User: The target is a bacterial STAS domain-containing protein: MKPIFECDGEVCHISGATTFSYLDGLSKDLLTHAGKQQDMKIDLKQVSDCDSAFVALLMACLQIKKKQNQTLSLFGCPKKVLEMIDVYGLAESGIQIG

The starting binder is a nanobody: QVQLQESGGGLVQAGGSLRLSCVASGRTISTDLVVWFRQAPGKERKFVAAILDDFIMYAESVKGRFTISRDNAKNTVHLQMNSLKPEDTAVYYCHSLDLETGRFYWGKGTQVTVSS

Predicted complex (target, then binder):
């Protein structure tokens, strides 16, 4: 279940397993997108699995967006993703959950 | 060959302290996002602390007890762990994310055991 990152205008979609075994390609795509001068909106509805490596990647994206005075928004988060965001305190860090 | 090596683990009584180190070789990690995770047997790997430039973040369960810091001259990140509790028992892993390439690097971990 390799992760896929696709953008359709202003919203990007991640599908598949976002565990650290699969993250090399996804991390490059996400960090490249985070470098753009625009707000970052990610639909996670089709994420099938995740672990702490994915959370670390989201933290990196958030810091890039904060330096650009822009936002990182997540929506469609599966329960596992929401639990990890809560446990790791990412909501307090400025990530917007929709 | 990029390698991360964790050290400083061991057995300590509750209330004690340990200082973990994550030393990188093969590349400089001074501009990386460096994250400490921990994993207890049979459990998921959990976030402990992260550092990127001036940004520092802690898991709620360790705030006020753990301090993450970076020594760029030695290409090293430290985790000072004070007031240790049995629930801090885990293998501690250092992860480094290269923000230019998107590659993750990690070590083999160091065992921390806190007895009651």
């Amino acid at each position: 279940m390799k992760p896929i990152f696709e953008c359709d205008g202003e919203v990007c979609h991640i599908s598949g397993a976002t565990t650290f075994s699969y993250l090399d390609g996804l991390s490059k795509d996400l960090l490249t997108h985070a470098g753009k001068q625009q707000d970052m909106k990610i639909d996670l509805k089709q994420v099938s699995d995740c672990d702490s490596a994915f959370v670390a990647l989201l933290m990196a994206c958030l810091q890039i967006k904060k330096k650009q005075n822009q936002t990182l928004s997540l929506f469609g988060c599966p329960k596992k993703v929401l639990e990890m965001i809560d446990v790791y305190g990412l909501a307090e860090s400025g990530i917007q959950i929709g | 060959q990029v390698q991360l090596q964790e050290s400083g683990g061991g057995l300590v009584q509750a209330g004690g302290s340990l200082r973990l180190s994550c030393v990188a070789s093969g590349r400089t990690i001074s501009t990386d996002l460096v994250v400490w995770f921990r994993q207890a047997p049979g459990k998921e790997r959990k976030f402990v602390a992260a550092i990127l430039d001036d940004f520092i973040m802690y898991a709620e369960s360790v705030k006020g007890r753990f301090t993450i810091s970076r020594d760029n001259a030695k290409n090293t990140v430290h985790l000072q762990m004070n007031s240790l509790k049995p629930e801090d028992t885990a293998v501690y892993y250092c992860h480094s994310l290269d923000l230019e390439t998107g590659r993750f690097y990690w070590g083999k971990g160091t065992q921390v055991t806190v007895s009651s």

Where does it sit?

Expert: On a largely helical surface that includes the target's L23, L31, A56, M59, Q63 and Y88, using both CDR loops and framework. Numbering is sequential along each chain, not an antibody scheme. All structures and outcomes here are computed predictions, with nothing measured experimentally.

User: Each trial modifies the best binder so far, the parent sequence. The first makes F55H in CDR2, plus L97Y and G102N in CDR3. F55 packs on the target's Q63, L97 on its L31 and L57, and G102's backbone hydrogen-bonds to its S27. What happens?

Expert: A large predicted loss, with no reliable pose. Tyrosine may crowd a patch suited to leucine, but the three substitutions cannot be separated.

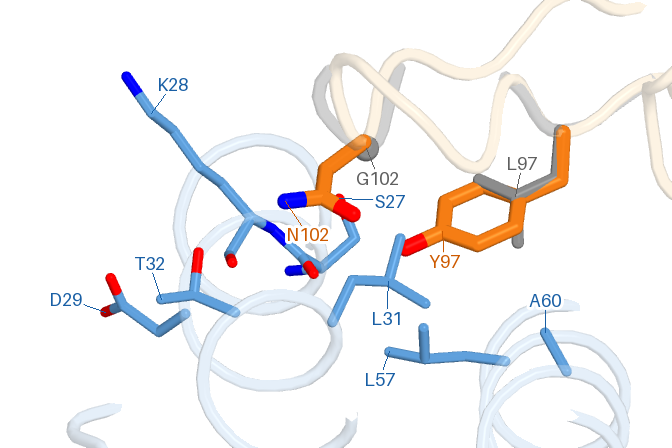
L97Y and G102N near the target's S27, L31 and L57, with old side chains gray, new ones orange and target residues blue. Dashes in these pictures mark polar contacts in a single prediction; the discussion ignores those that don't recur across predictions.

User: What about L52S and D53S in CDR2? L52 packs on the target's Q63, and D53 forms a salt bridge with its K67.

Expert: The pair is predicted to be tolerated, without displacing the parent sequence. S52 hydrogen-bonds to Q63, and S53 makes little contact. The binder's D54 takes over the salt bridge, which may compensate.

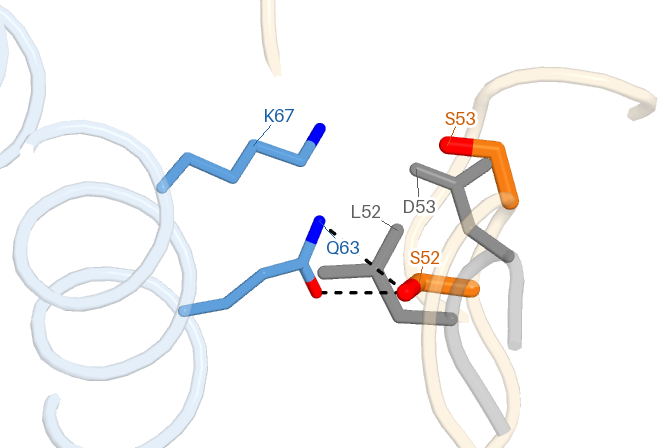
L52S and D53S beside the target's Q63 and K67.

User: And L99F, in CDR3, where leucine rests on the target's L31?

Expert: It is expected to hurt badly, and no dependable pose emerges. The rigid ring is probably too bulky here.

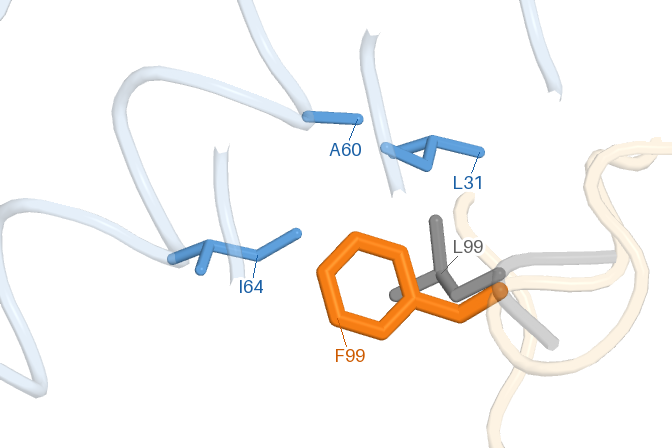
L99F with the target's L31, A60 and I64.

User: Next come V35Y and F55Q. V35, in CDR1, grazes the target's A56, while F55 lies against its Q63.

Expert: Predicted affinity is about unchanged, so neither is kept. Y35 reaches the target's F20 and Q55 its M59, but the binder's F47 leaves M59, perhaps making an even trade.

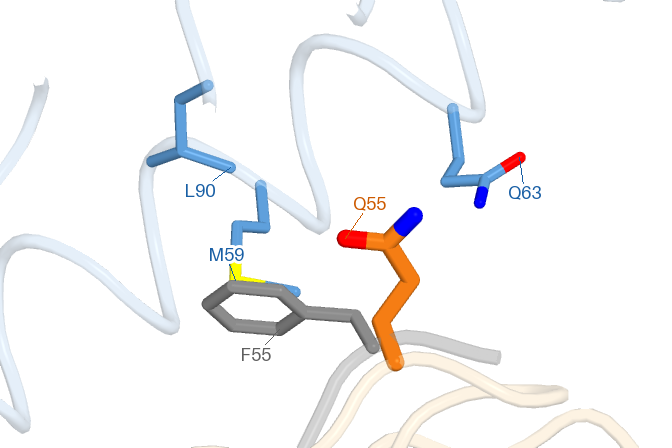
F55Q near the target's M59, Q63 and L90.

User: How do D98T, G102A and F104L fare in CDR3? D98 brushes the target's L31, G102 bonds to its S27, and F104 packs on its L23.

Expert: Together they are predicted to weaken binding. With the pose uncertain, no single cause stands out.

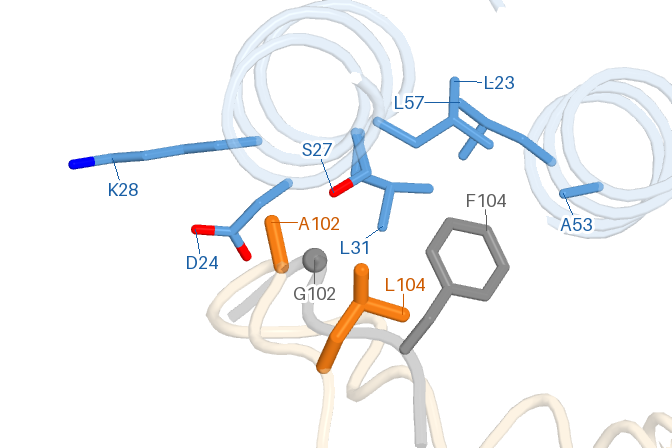
G102A and F104L near the target's L23, S27 and K28.

User: Consider A50S, L97D and F104I. A50, in CDR2, skims the target's M59, L97 meets its L31 and L57, and F104 its L23.

Expert: A predicted loss, without a trustworthy pose. Placing a charge among leucines is usually costly, so L97D is a plausible but unproven culprit.

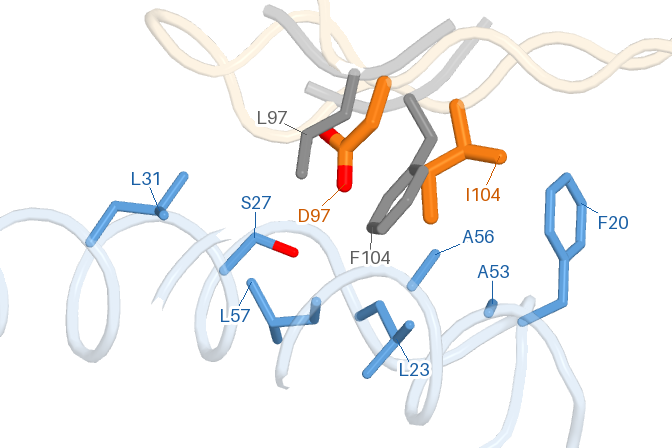
F104I and L97D near the target's L23, L31 and L57.

User: What does F104H do to the spot that packs on the target's L23?

Expert: It is predicted to strengthen binding and joins the parent sequence. H104 keeps L23, adds packing and a backbone hydrogen bond with the target's D24, and hydrogen-bonds to its S27, while the binder's G102 loses its S27 bond. A ring that both packs and hydrogen-bonds seems to suit this partly polar patch.

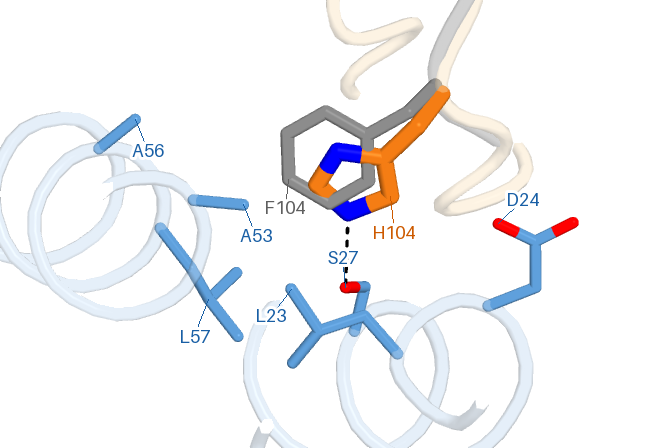
F104H beside the target's L23, D24 and S27.

User: Now L52V, F55M and G102A. L52 and F55 both lean on the target's Q63, and G102 only brushes its D24, S27, K28 and L31.

Expert: A large predicted gain, and all three carry forward. V52 and M55 both pack on the target's M59 and Q63, M55 also reaches its L62, and A102 meets its K28. The pose shifts: the binder's F37 gains the target's F20, F47 trades M59 for the target's S52, and D53 swaps its salt bridge for packing on Q63. Reshaped nonpolar side chains may seat better on the helix, though credit belongs to the set.

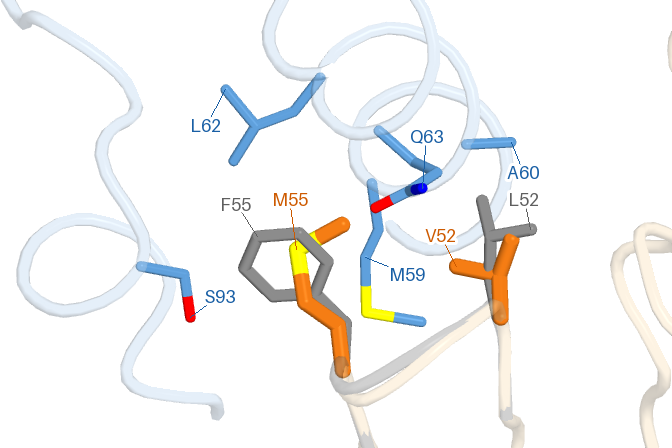
F55M and L52V with the target's M59, L62 and Q63.

User: What of M55I, L97F and D98S? M55 covers the target's M59, L62 and Q63. L97 packs on its L31, which D98 grazes.

Expert: They are predicted to be very damaging and leave the pose unresolved. Branching at 55 or bulk at 97 could spoil the fit.

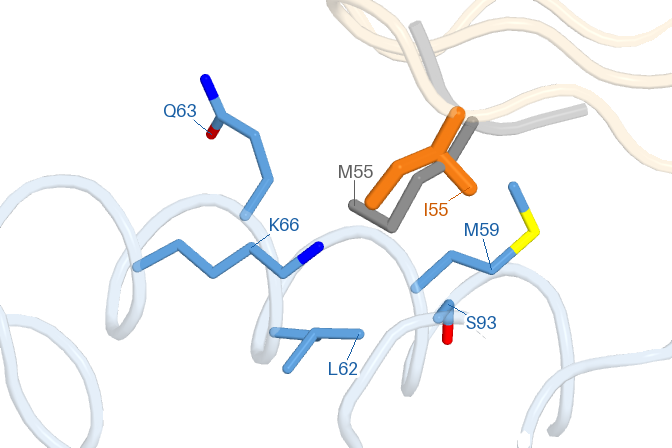
M55I near the target's M59, L62 and Q63.

User: And Y58H with L97A? Y58, in CDR2, hardly touches the target's Y88, while L97 rests on its L31.

Expert: Predicted affinity is far lower, with no credible pose. Alanine may leave a gap. Larger, charged and smaller replacements for L97 all appear in predicted losses, though never alone.

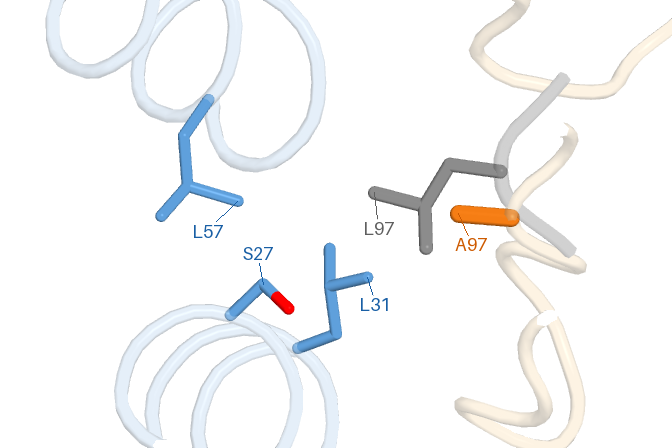
L97A near the target's S27, L31 and L57.

User: How does L99F fare in this parent sequence, where L99 contacts the target's L31, A60 and I64?

Expert: Again a large predicted loss, with no reliable pose. The same result in two backgrounds suggests this hydrophobic niche cannot fit the ring.

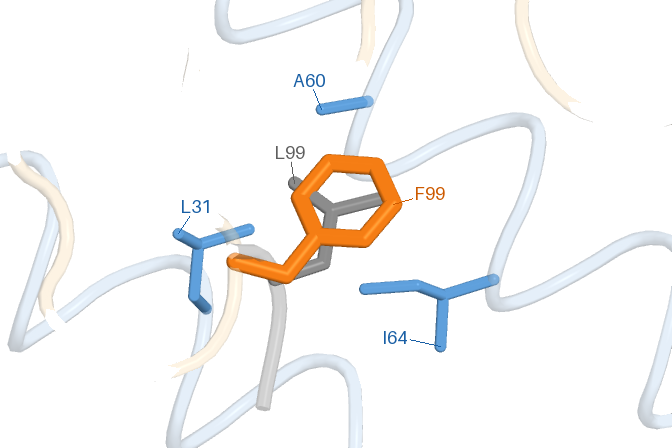
L99F among the target's L31, A60 and I64.

User: What about L33I in CDR1? The leucine packs on the target's A56 and A60.

Expert: It is predicted to weaken binding sharply. I33 touches the same alanines, so the contacts do not explain it. Branching next to the backbone may fit less well.

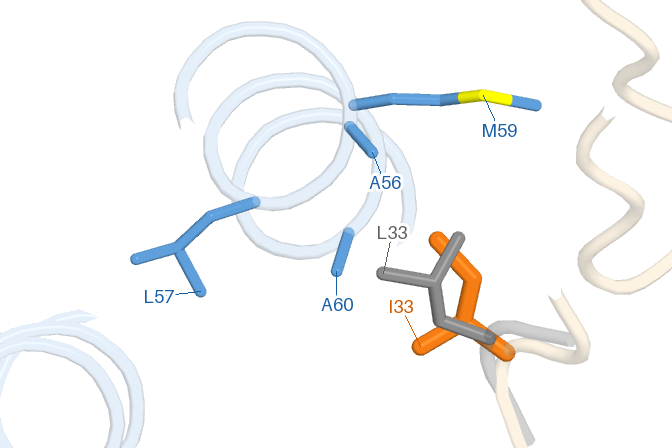
L33I facing the target's A56 and A60.

User: And D53R, where aspartate lies against the target's Q63?

Expert: That is expected to hurt. R53 scarcely reaches the target's Q63 or K67. Since serine was tolerated alongside L52S, the trouble may be a positive charge near K67.

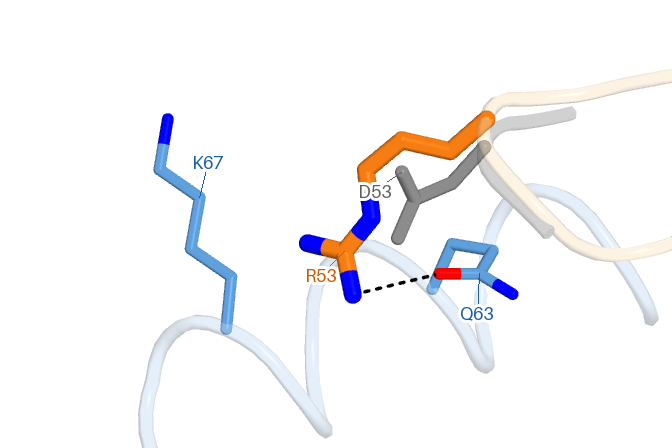
D53R near the target's Q63 and K67.

User: Take A50Y, Y58L and L99V. A50 skims the target's A56 and M59, Y58 its Y88, and L99 packs on its L31, A60 and I64.

Expert: Predicted affinity falls steeply, and the pose is uncertain. Valine may underfill the niche or Y50 may crowd the helix.

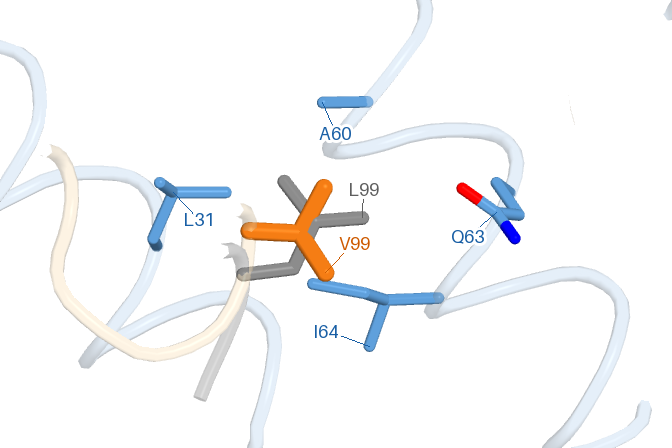
L99V with the target's L31, A60 and I64.

User: What follows from I56M and M57Y in CDR2? I56 brushes the target's M59 and Y88, while M57 packs on both, plus its V55 and A56.

Expert: The pair is predicted to be highly damaging. M56 makes no lasting contact, and Y57 packs only on the target's M59 and L90. The pose shifts, and the binder's V52 loses M59. Tyrosine may be unable to follow the surface as flexible methionine does.

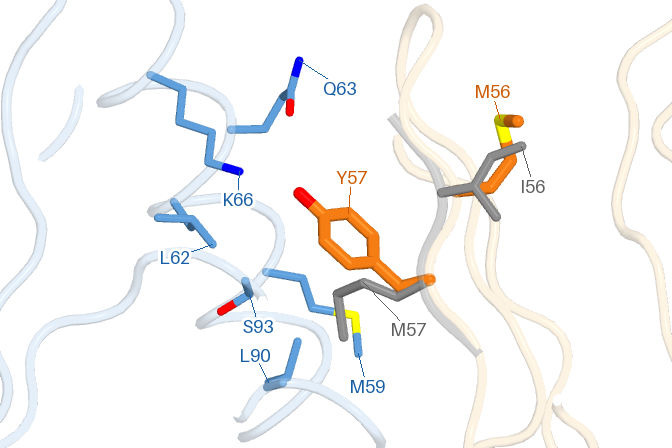
M57Y and I56M near the target's M59 and L90.

User: And V52Q? Valine sits on the target's M59 and Q63.

Expert: A large predicted loss. Q52 hydrogen-bonds to Q63 but leaves M59, while the binder's D53, M55 and L99 lose packing on the target's Q63, L62 and I64, respectively. The new bonds apparently cannot repay that.

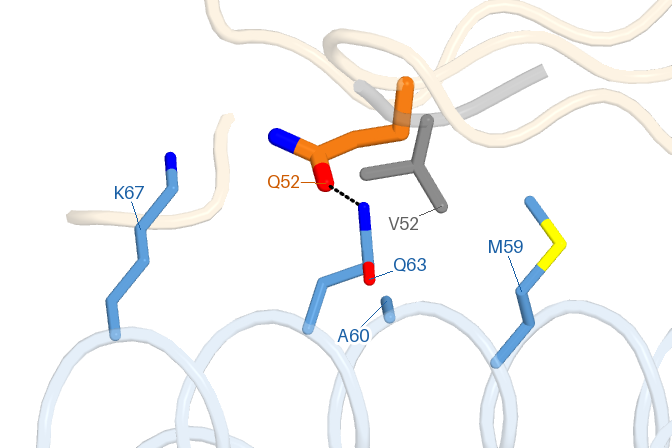
V52Q beside the target's M59 and Q63.

User: What about I56F, where isoleucine grazes the target's M59 and Y88?

Expert: It is predicted to be neutral and is not kept. F56 only brushes M59, so the ring probably adds little.

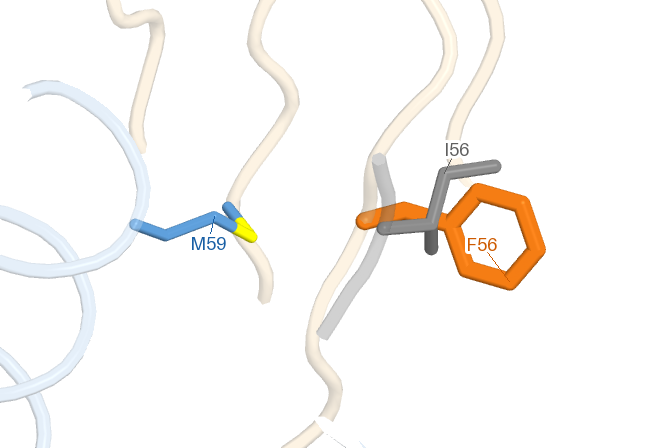
I56F near the target's M59.

User: And Y58Q, where tyrosine has only a glancing contact with the target's Y88?

Expert: Predicted affinity is higher, so it enters the parent sequence. Q58 remains as distant, and the binder's K63 loses a hydrogen bond to the target's V87 backbone. The contacts do not account for the gain.

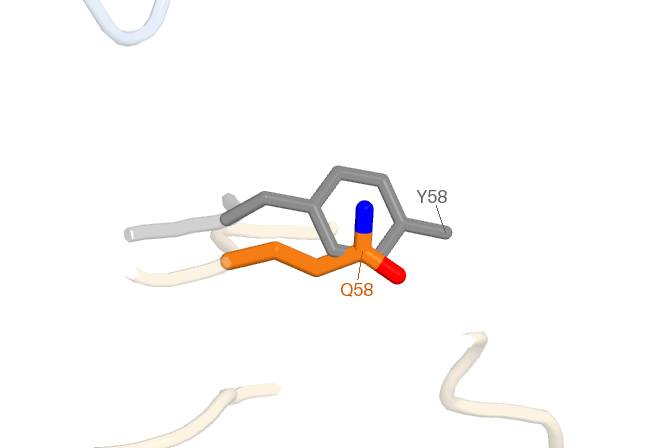
Y58Q, with no target residue close enough to draw.

User: How about T31D in CDR1 with I51F in CDR2? T31 skims the target's K67, and I51 has no consistent contact.

Expert: They are predicted to be advantageous, and both stay. Each only brushes the target's Q63, but the pose shifts. The binder's L33 gains the target's M59, and F37 replaces F47 in packing on the target's S52. The binder's D53 loses some Q63 contacts, and its E44 nears the target's like-charged D51. Any benefit is probably indirect.

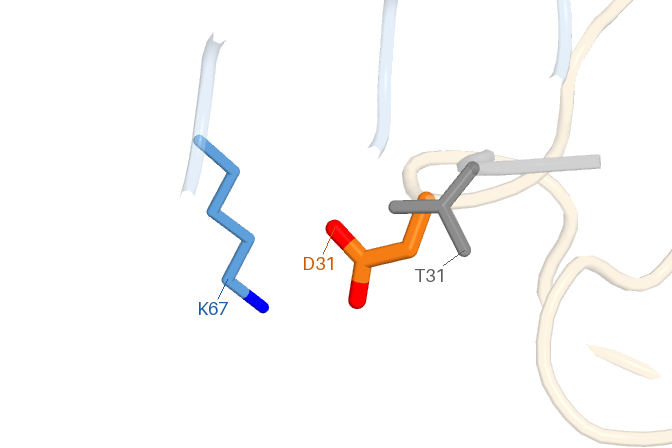
T31D near the target's K67.

User: Which design is best overall?

Expert: The one carrying T31D, I51F, L52V, F55M, Y58Q, G102A and F104H, with a confidently modelled interface and far higher predicted affinity than the start: QVQLQESGGGLVQAGGSLRLSCVASGRTISDDLVVWFRQAPGKERKFVAAFVDDMIMQAESVKGRFTISRDNAKNTVHLQMNSLKPEDTAVYYCHSLDLETARHYWGKGTQVTVSS

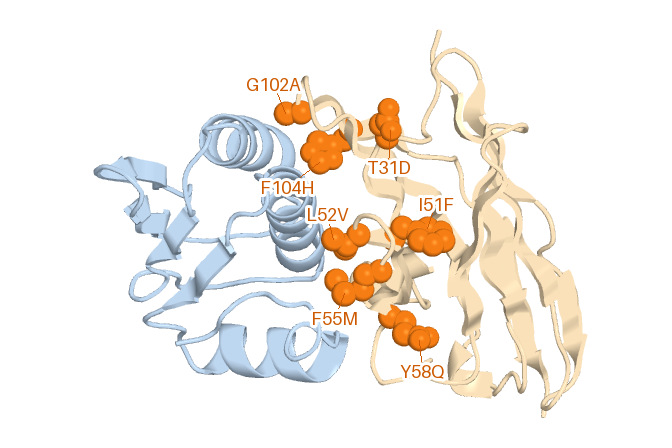
The final complex, target pale blue and binder pale orange, with side chains that differ from the start as orange spheres.

User: So what does this target want from a binder?

Expert: The predictions favor closely fitted nonpolar side chains along its helices. That means leucine at binder position 33 against the target's A56, M59 and A60, at 99 against its A60 and I64, and probably at 97 against its L31. Around the target's M59 and its neighbors, they favor valine at 52 and methionine at 55 and 57, though the evidence comes largely from combined substitutions.

At the more polar patch, histidine at 104 packs on the target's L23 and hydrogen-bonds to its S27, with a small alanine at 102 alongside. Framework aromatics complete the interface: F37 and W106 on the target's F20, and F47 on its V55, M59 and Y88.

The predictions disfavor phenylalanine at 99, isoleucine at 33, arginine at 53, and glutamine at 52, where hydrogen bonds come at the expense of hydrophobic packing.